# Designing a nanobody against an ABM domain-containing protein

The target is an ABM domain-containing protein from Alphaproteobacteria: MAIMMISDVAGQSVEGYERVLETVQPHYADAQGFLMHSAHATEGGWRIVEVWESREDAGRFFAQHVAPNLPKGIQPKARFESLHTLVRR

The starting nanobody, numbered sequentially like the target, is: DVQLQESGGGLVQAGGSLRLSCAASGSIKDFIVMGWWRQAPGKEREFVARIETNGDKGLADSVKGRFTISIDSAENTLALQMNRLKPEDTAVYYCFAFKGLLYWGQGTQVTVSS

Predicted structure:
């Protein structure tokens, strides 16, 4: 059952987000269980919303590709929600 | 709040072996993924190895065949066996664990001399 991972990234800037995305984005095409990535600015930083087939798939990608490339002092806080329904194009 | 403590670092000759350990204050099986990063002086952090709750493992290409990652549930520790060490493996090695938040330890220095 698909899951939604919501990450709040306090202190992240648009430039910081885009720099990480530039490095990480090429890896999504081959990422096991990846379904969707979206992001938007918040008053305190950035929010990332992703959909994955499992928490393990999301955690694997995060540990390998995202976390090593985060700016100094940036620690995302992520939570997981099981999706009852996922409708895609 | 989770605390991770690395140990087992040190100085070793090229071709030698070291075993790193990471002790966790909480149950190690509660994490989605655990593993090791390393950072050499003046370089970015580099992924080394991971192990997932379901037992799946992944290693960086630069260490495949030489490093082995494992969990000891009885000791509540994560281990990294490093064989055939090379000077380019010289770095501070950090244990990490992810369960919504990302935790990492203080690091342990590994120095490989030629």
């Amino acid at each position: 059952m698909a899951i939604m991972m919501i990450s709040d990234v306090a202190g992240q800037s648009v430039e910081g987000y885009e720099r990480v995305l530039e490095t990480v984005q090429p890896h999504y095409a081959d990422a096991q269980g990846f379904l969707m990535h979206s992001a938007h600015a918040t008053e305190g930083g950035w929010r990332i919303v992703e959909v994955w087939e499992s928490r393990e798939d999301a955690g694997r990608f995060f540990a390998q590709h995202v976390a090593p490339n985060l700016p100094k002092g940036i620690q995302p806080k992520a939570r997981f929600e099981s999706l009852h329904t996922l409708v895609r194009r | 709040d989770v605390q991770l403590q690395e140990s087992g670092g040190g100085l070793v000759q090229a071709g030698g072996s070291l075993r790193l350990s990471c002790a966790a204050s909480g149950s190690i099986k509660d994490f989605i993924v655990m593993g090791w990063w390393r950072q050499a002086p003046g370089k970015e952090r580099e992924f080394v190895a991971r192990i997932e709750t379901n037992g799946d493992k992944g290693l960086a290409d630069s260490v495949k065949g030489r490093f082995t990652i494992s969990i000891d549930s009885a000791e509540n520790t994560l281990a990294l066996q490093m064989n055939r060490l090379k000077p380019e493996d010289t770095a501070v090695y950090y244990c990490f664990a992810f369960k919504g938040l990302l935790y990492w330890g203080q690091g342990t220095q590994v120095t490989v001399s030629s």

Every structure and every effect on binding described here comes from computation rather than experiment.

1. We begin with Gly100Glu in the nanobody's CDR3, where the glycine forms a backbone-to-backbone hydrogen bond with target Ala78. Predicted binding is essentially unchanged, so the starting design remains our template, the best design so far. Glutamate keeps the bond, which needs no particular side chain, and nanobody Leu102 picks up target Ala67.

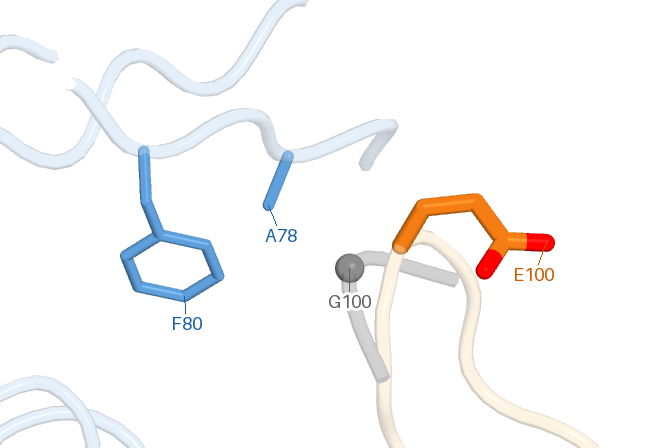
Gly100Glu near target Ala78 and Phe80, with the old side chain in gray, the new one in orange and target residues in blue. In every panel, a dashed line is a polar contact in that particular model; the text follows the consensus of the predictions, so the two can differ.

2. Next come Ile32Pro and Val33Pro in CDR1. Ile32 rests against the target's Arg55 and Phe80, and Val33 against its Gly59 and Ala63. Predicted binding is far weaker. The mutant cannot be placed reliably on the target, perhaps because consecutive prolines restrict the backbone and remove its hydrogen-bond donors.

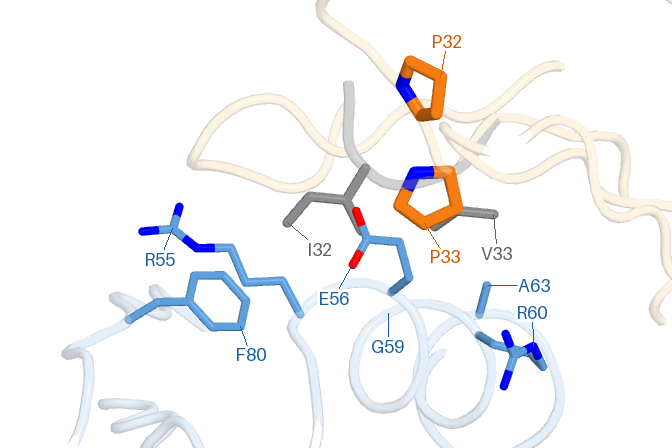
Ile32Pro and Val33Pro laid onto the template's pose, near target Arg55, Gly59, Ala63 and Phe80.

3. Ile32Leu exchanges the isoleucine touching target Arg55 and Phe80 for its isomer. Predicted binding holds steady, and we keep the template. Leucine meets the same partners, apparently offering an equivalent hydrophobic surface.

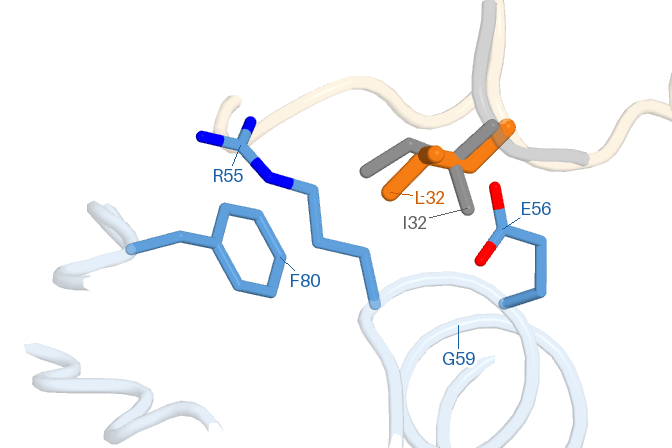
Ile32Leu beside target Arg55 and Phe80.

4. In CDR2, Glu52Leu replaces a glutamate that lies against target Arg60 and forms a salt bridge with it. This is predicted to strengthen binding, and the mutant becomes the template. Leucine contacts both Glu56 and Arg60 on the target helix, probably covering their hydrocarbon portions without bringing negative charge near Glu56. Elsewhere, nanobody Arg45 hydrogen-bonds to the target's Pro68 backbone and nanobody Leu101 reaches target Gln75, while nanobody Phe98 loses target Gly59 and Phe80.

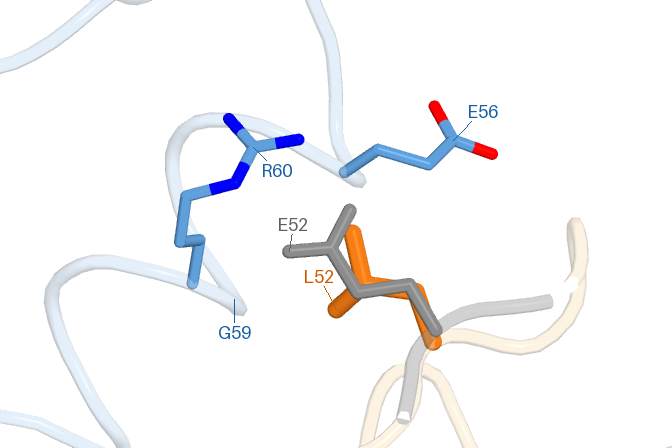
Glu52Leu beside target Glu56 and Arg60.

5. Now we combine Val33Phe with Phe98Tyr. Val33 sits on target Gly59 and Ala63, while Phe98, in CDR3, touches target Met5 and Phe62. The pair is predicted to diminish binding sharply, and we discard it. Phe33 adds target Phe62, Tyr98 trades target Met5 for Phe80, and nanobody Leu101 loses target Gln75. The two larger side chains may crowd each other, though we cannot separate their effects.

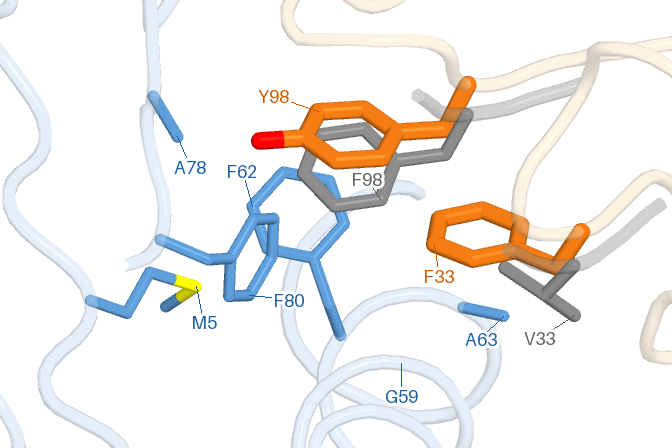
Val33Phe and Phe98Tyr among target Met5, Gly59, Phe62, Ala63 and Phe80.

6. Leu102Gly removes a CDR3 side chain that contacts target Phe62 and Ala67, at a position whose backbone hydrogen-bonds to target Gln75. Predicted binding is weaker, so leucine stays. The hydrogen bond survives, and nanobody Phe96 takes up both vacated partners, but this apparently cannot replace leucine's hydrophobic packing.

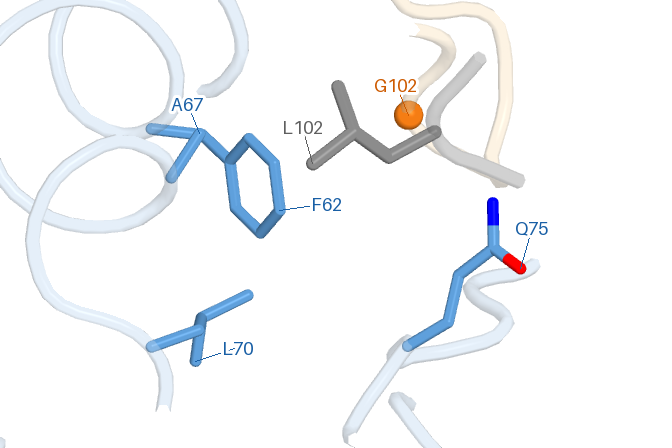
Leu102Gly near target Phe62, Ala67 and Gln75.

7. With Ile32Gln, we put an amide where isoleucine meets target Arg55 and Phe80. The change is predicted to weaken binding and is dropped. Glutamine retains only Phe80. Although nanobody Phe98 gains target Ala78 and Phe80, a polar side chain seems a poorer match for this patch.

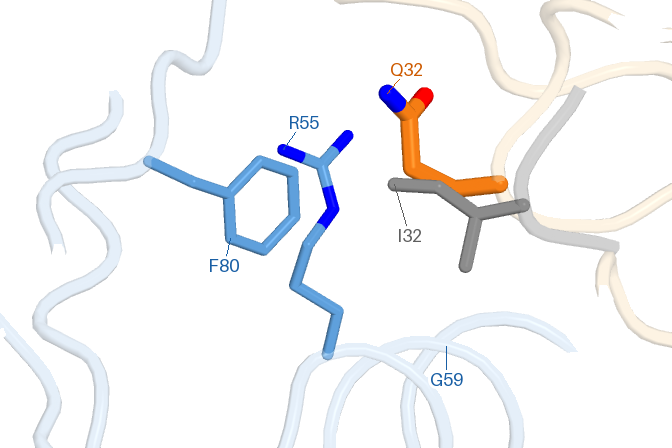
Ile32Gln near target Arg55, Gly59 and Phe80.

8. We return to Ile32Leu, now with Leu52 in the template and Ile32 still against target Arg55 and Phe80. The change is predicted to boost binding, and we carry it forward. Leucine keeps both partners and adds target Gly59, although nanobody Arg45 loses its hydrogen bond to target Pro68. Since this change was neutral earlier, its benefit seems to depend on Leu52, which lies on the same stretch of target helix.

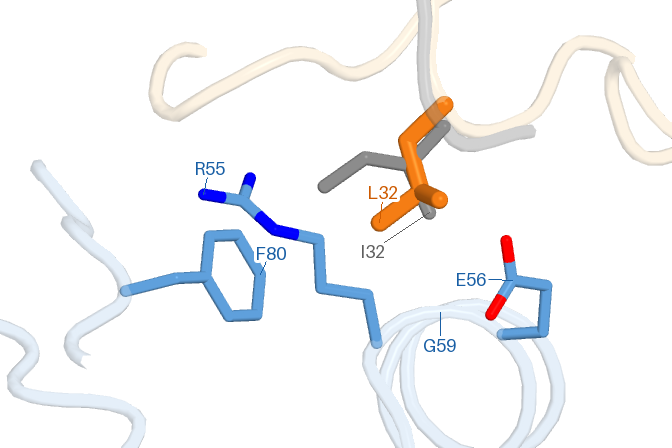
Ile32Leu beside target Arg55, Gly59 and Phe80.

9. This mutant carries Arg50Thr and Thr53Ser in CDR2. Arg50 touches the target's Arg60, Ala63 and Gln64 and hydrogen-bonds to Gln64, while Thr53 has no consistent partner. Predicted binding is stronger, giving us a new template. Thr50 preserves the hydrogen bond, and Ser53 just grazes target Glu56. Nanobody Leu32 also reaches that glutamate, and nanobody Trp37 hydrogen-bonds to the target's Ala63 backbone. Removing a positive charge beside target Arg60 plausibly helps, but neither change is tested alone.

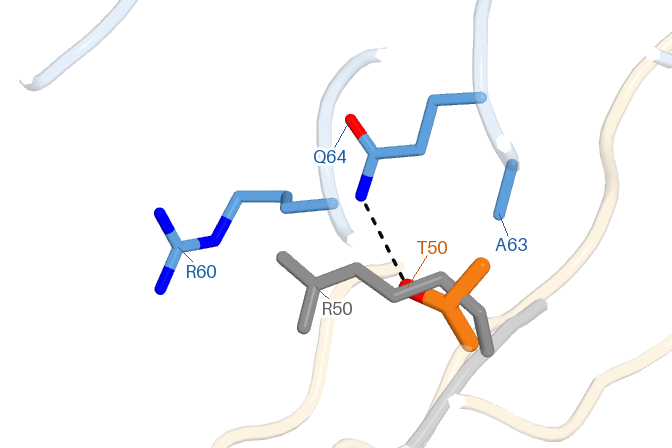
Arg50Thr near target Arg60, Ala63 and Gln64.

10. Asn54Asp alters a CDR2 residue that only brushes target Glu56. It is predicted to diminish binding, so we keep asparagine. Aspartate puts a negative charge close to that glutamate, making repulsion the likely cause. Nanobody Phe98 also loses target Ala78.

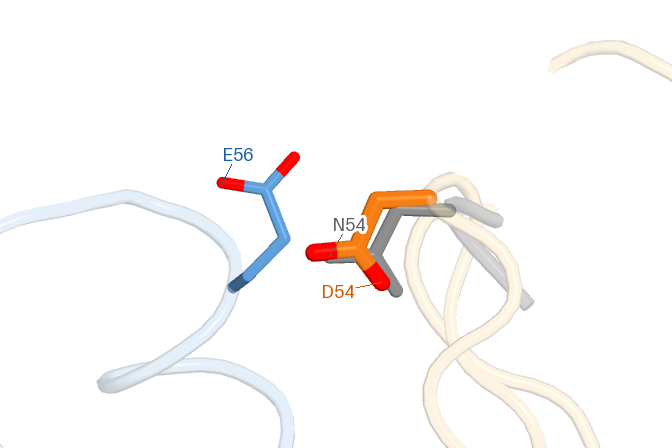
Asn54Asp near target Glu56.

11. Here we pair Leu32Val with Asp56Tyr. Leu32 spans target Arg55, Glu56, Gly59 and Phe80, and nanobody Asp56, in CDR2, forms a salt bridge with target Arg60. Predicted binding is much weaker, and the template stands. The shorter valine reaches only Arg55 and Phe80, while tyrosine gives up the salt bridge and hardly meets Arg60. Either loss could matter.

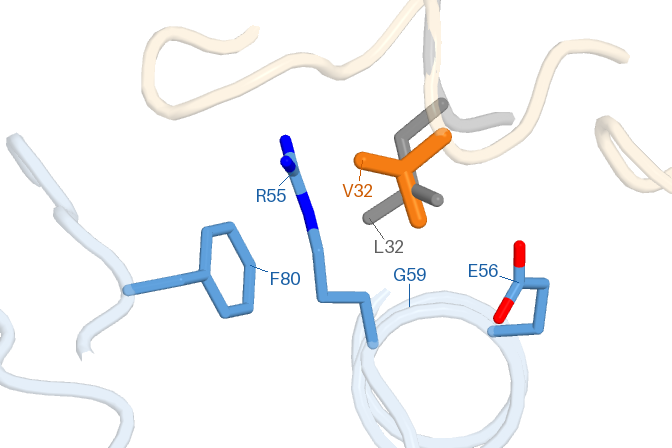
Leu32Val near target Arg55, Glu56, Gly59 and Phe80.

12. Thr50Arg comes together with Asn54Asp. Thr50 hydrogen-bonds to target Gln64, and Asn54 lightly touches target Glu56. The combination is predicted to weaken binding and is set aside. Arg50 keeps the Gln64 bond, but both new residues face like charges on the target, Arg60 and Glu56 respectively. Nanobody Leu32 loses target Glu56, and nanobody Trp37 loses its bond to target Ala63. Because Asn54Asp is unfavorable alone, arginine's share remains uncertain.

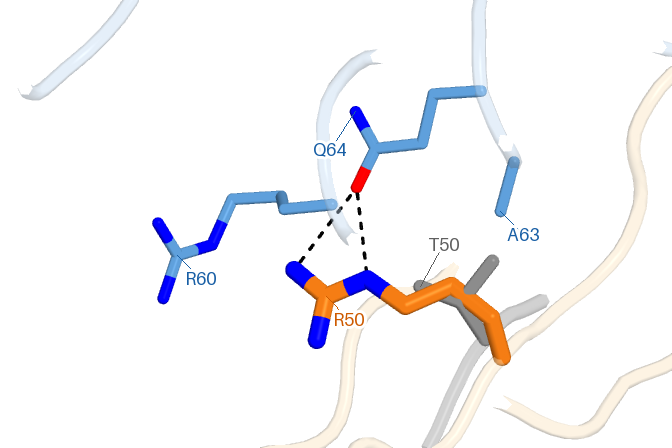
Thr50Arg near target Arg60, Ala63 and Gln64.

13. In CDR3, we try Phe98Tyr with Leu102Val. Phe98 contacts target Met5, Phe62 and Ala78, while Leu102 touches target Phe62 and bonds through its backbone to target Gln75. Predicted binding is weaker, and neither change is kept. Valine preserves leucine's contacts, but tyrosine retains only Phe62. Its hydroxyl may suit this nonpolar site poorly, although the smaller valine could also contribute.

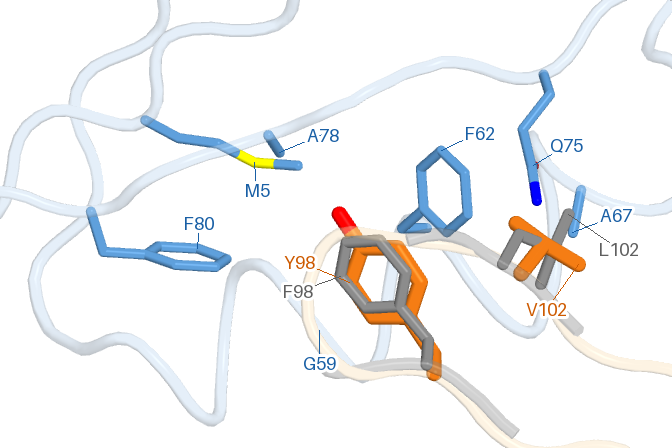
Phe98Tyr and Leu102Val among target Met5, Phe62, Gln75 and Ala78.

14. We revisit Gly100Glu on the current template, where glycine still pairs with the backbone of target Ala78. Predicted binding stays about level, and glycine remains. The hydrogen bond persists, and glutamate makes no salt bridge with nearby target Lys77, suggesting that its side chain adds little.

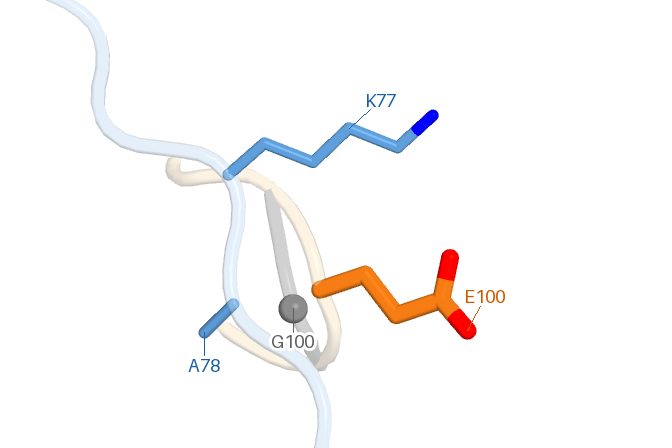
Gly100Glu near target Lys77 and Ala78.

15. Leu32Met puts an unbranched side chain where leucine contacts target Arg55, Glu56, Gly59 and Phe80. This is predicted to diminish binding, so we retain leucine. Methionine loses Glu56 and Gly59, which suggests that shape matters here as well as hydrophobicity.

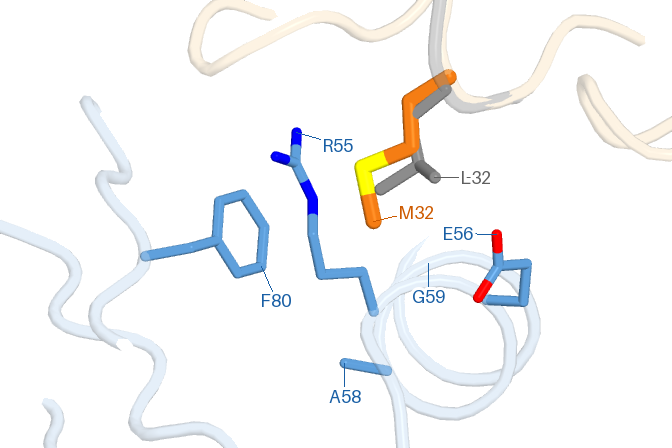
Leu32Met near target Arg55, Glu56, Gly59 and Phe80.

16. Ile28Leu changes a CDR1 residue with no lasting target contact. There is no appreciable shift in predicted binding, and the template is unchanged. Leucine likewise finds no partner, as we might expect outside the interface.

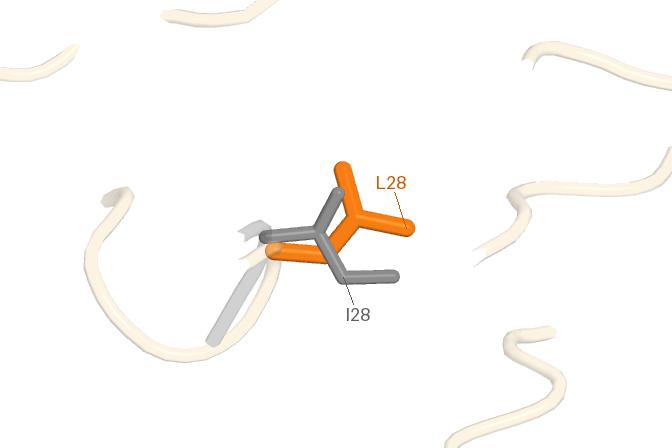
Ile28Leu, with no target residue close enough to be drawn.

17. We now combine Leu32Arg with Leu102Asn. Leu32 lies against target Arg55, Glu56, Gly59 and Phe80, while Leu102 contacts target Phe62 and hydrogen-bonds to target Gln75. The pair is predicted to weaken binding greatly, and we discard it. The nanobody shifts on the target, leaving Arg32 without a stable partner and Asn102 bonded to the backbone of target Ala67 and Leu70. Nanobody Thr50 loses its bond to target Gln64. Replacing both hydrophobic anchors with polar residues probably unsettles the original fit.

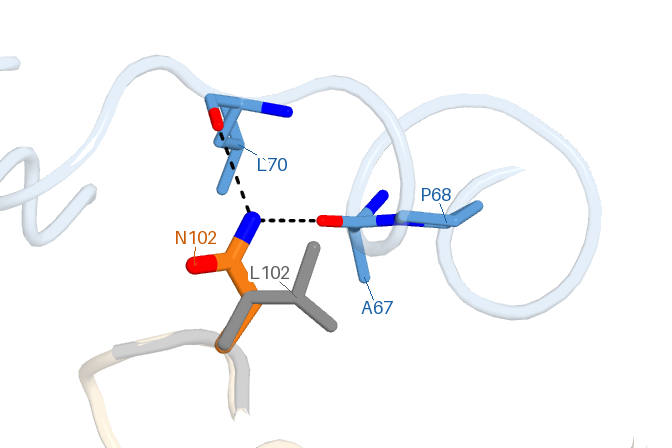
Leu102Asn near target Ala67, Pro68 and Leu70, with the old nanobody laid onto the new pose.

The best design overall is mutant 9, which carries Ile32Leu, Arg50Thr, Glu52Leu and Thr53Ser. Its interface is modelled with confidence, and its predicted binding is far stronger than that of the starting nanobody.

Its sequence is: DVQLQESGGGLVQAGGSLRLSCAASGSIKDFLVMGWWRQAPGKEREFVATILSNGDKGLADSVKGRFTISIDSAENTLALQMNRLKPEDTAVYYCFAFKGLLYWGQGTQVTVSS

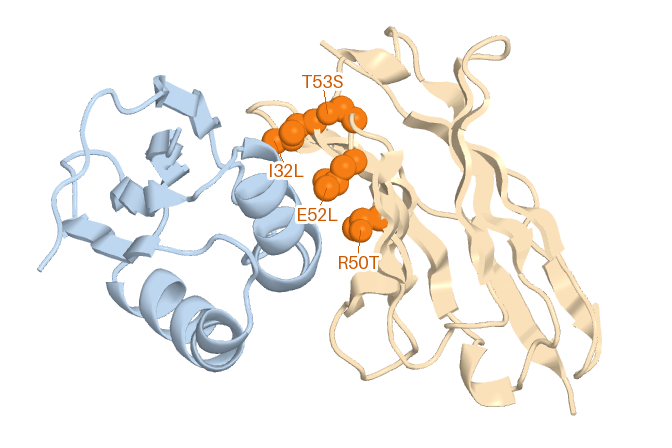
The final complex, with the target in pale blue, the nanobody in pale orange and side chains that differ from the start as orange spheres.

So what does this target want from a binder? The predictions favor hydrophobic side chains of the right shape along its helix and neighboring strands. Nanobody position 32 does best with leucine against target Arg55, Glu56, Gly59 and Phe80, provided position 52 also holds leucine, covering target Glu56 and Arg60. Nanobody Phe98 and Leu102 share target Phe62, and nanobody Val33 sits on target Gly59 and Ala63. The framework residues Trp37, Arg45 and Phe47, along with Phe96 and Leu101 in CDR3, also make contact but are never varied.

Polar contacts complete the modelled interface. Nanobody Thr50 offers target Gln64 an uncharged hydrogen-bond partner, and nanobody Asp56 pairs with target Arg60. The backbone at nanobody positions 100 and 102 bonds to target Ala78 and Gln75, with position 100 accepting glycine or glutamate alike.

The predictions argue against glutamine or methionine at nanobody position 32, glycine at 102, and negative charge at 54, beside target Glu56. Evidence from paired changes also counsels caution with prolines at 32 and 33, valine or arginine at 32, phenylalanine at 33, arginine at 50, tyrosine at 56 or 98, and valine or asparagine at 102.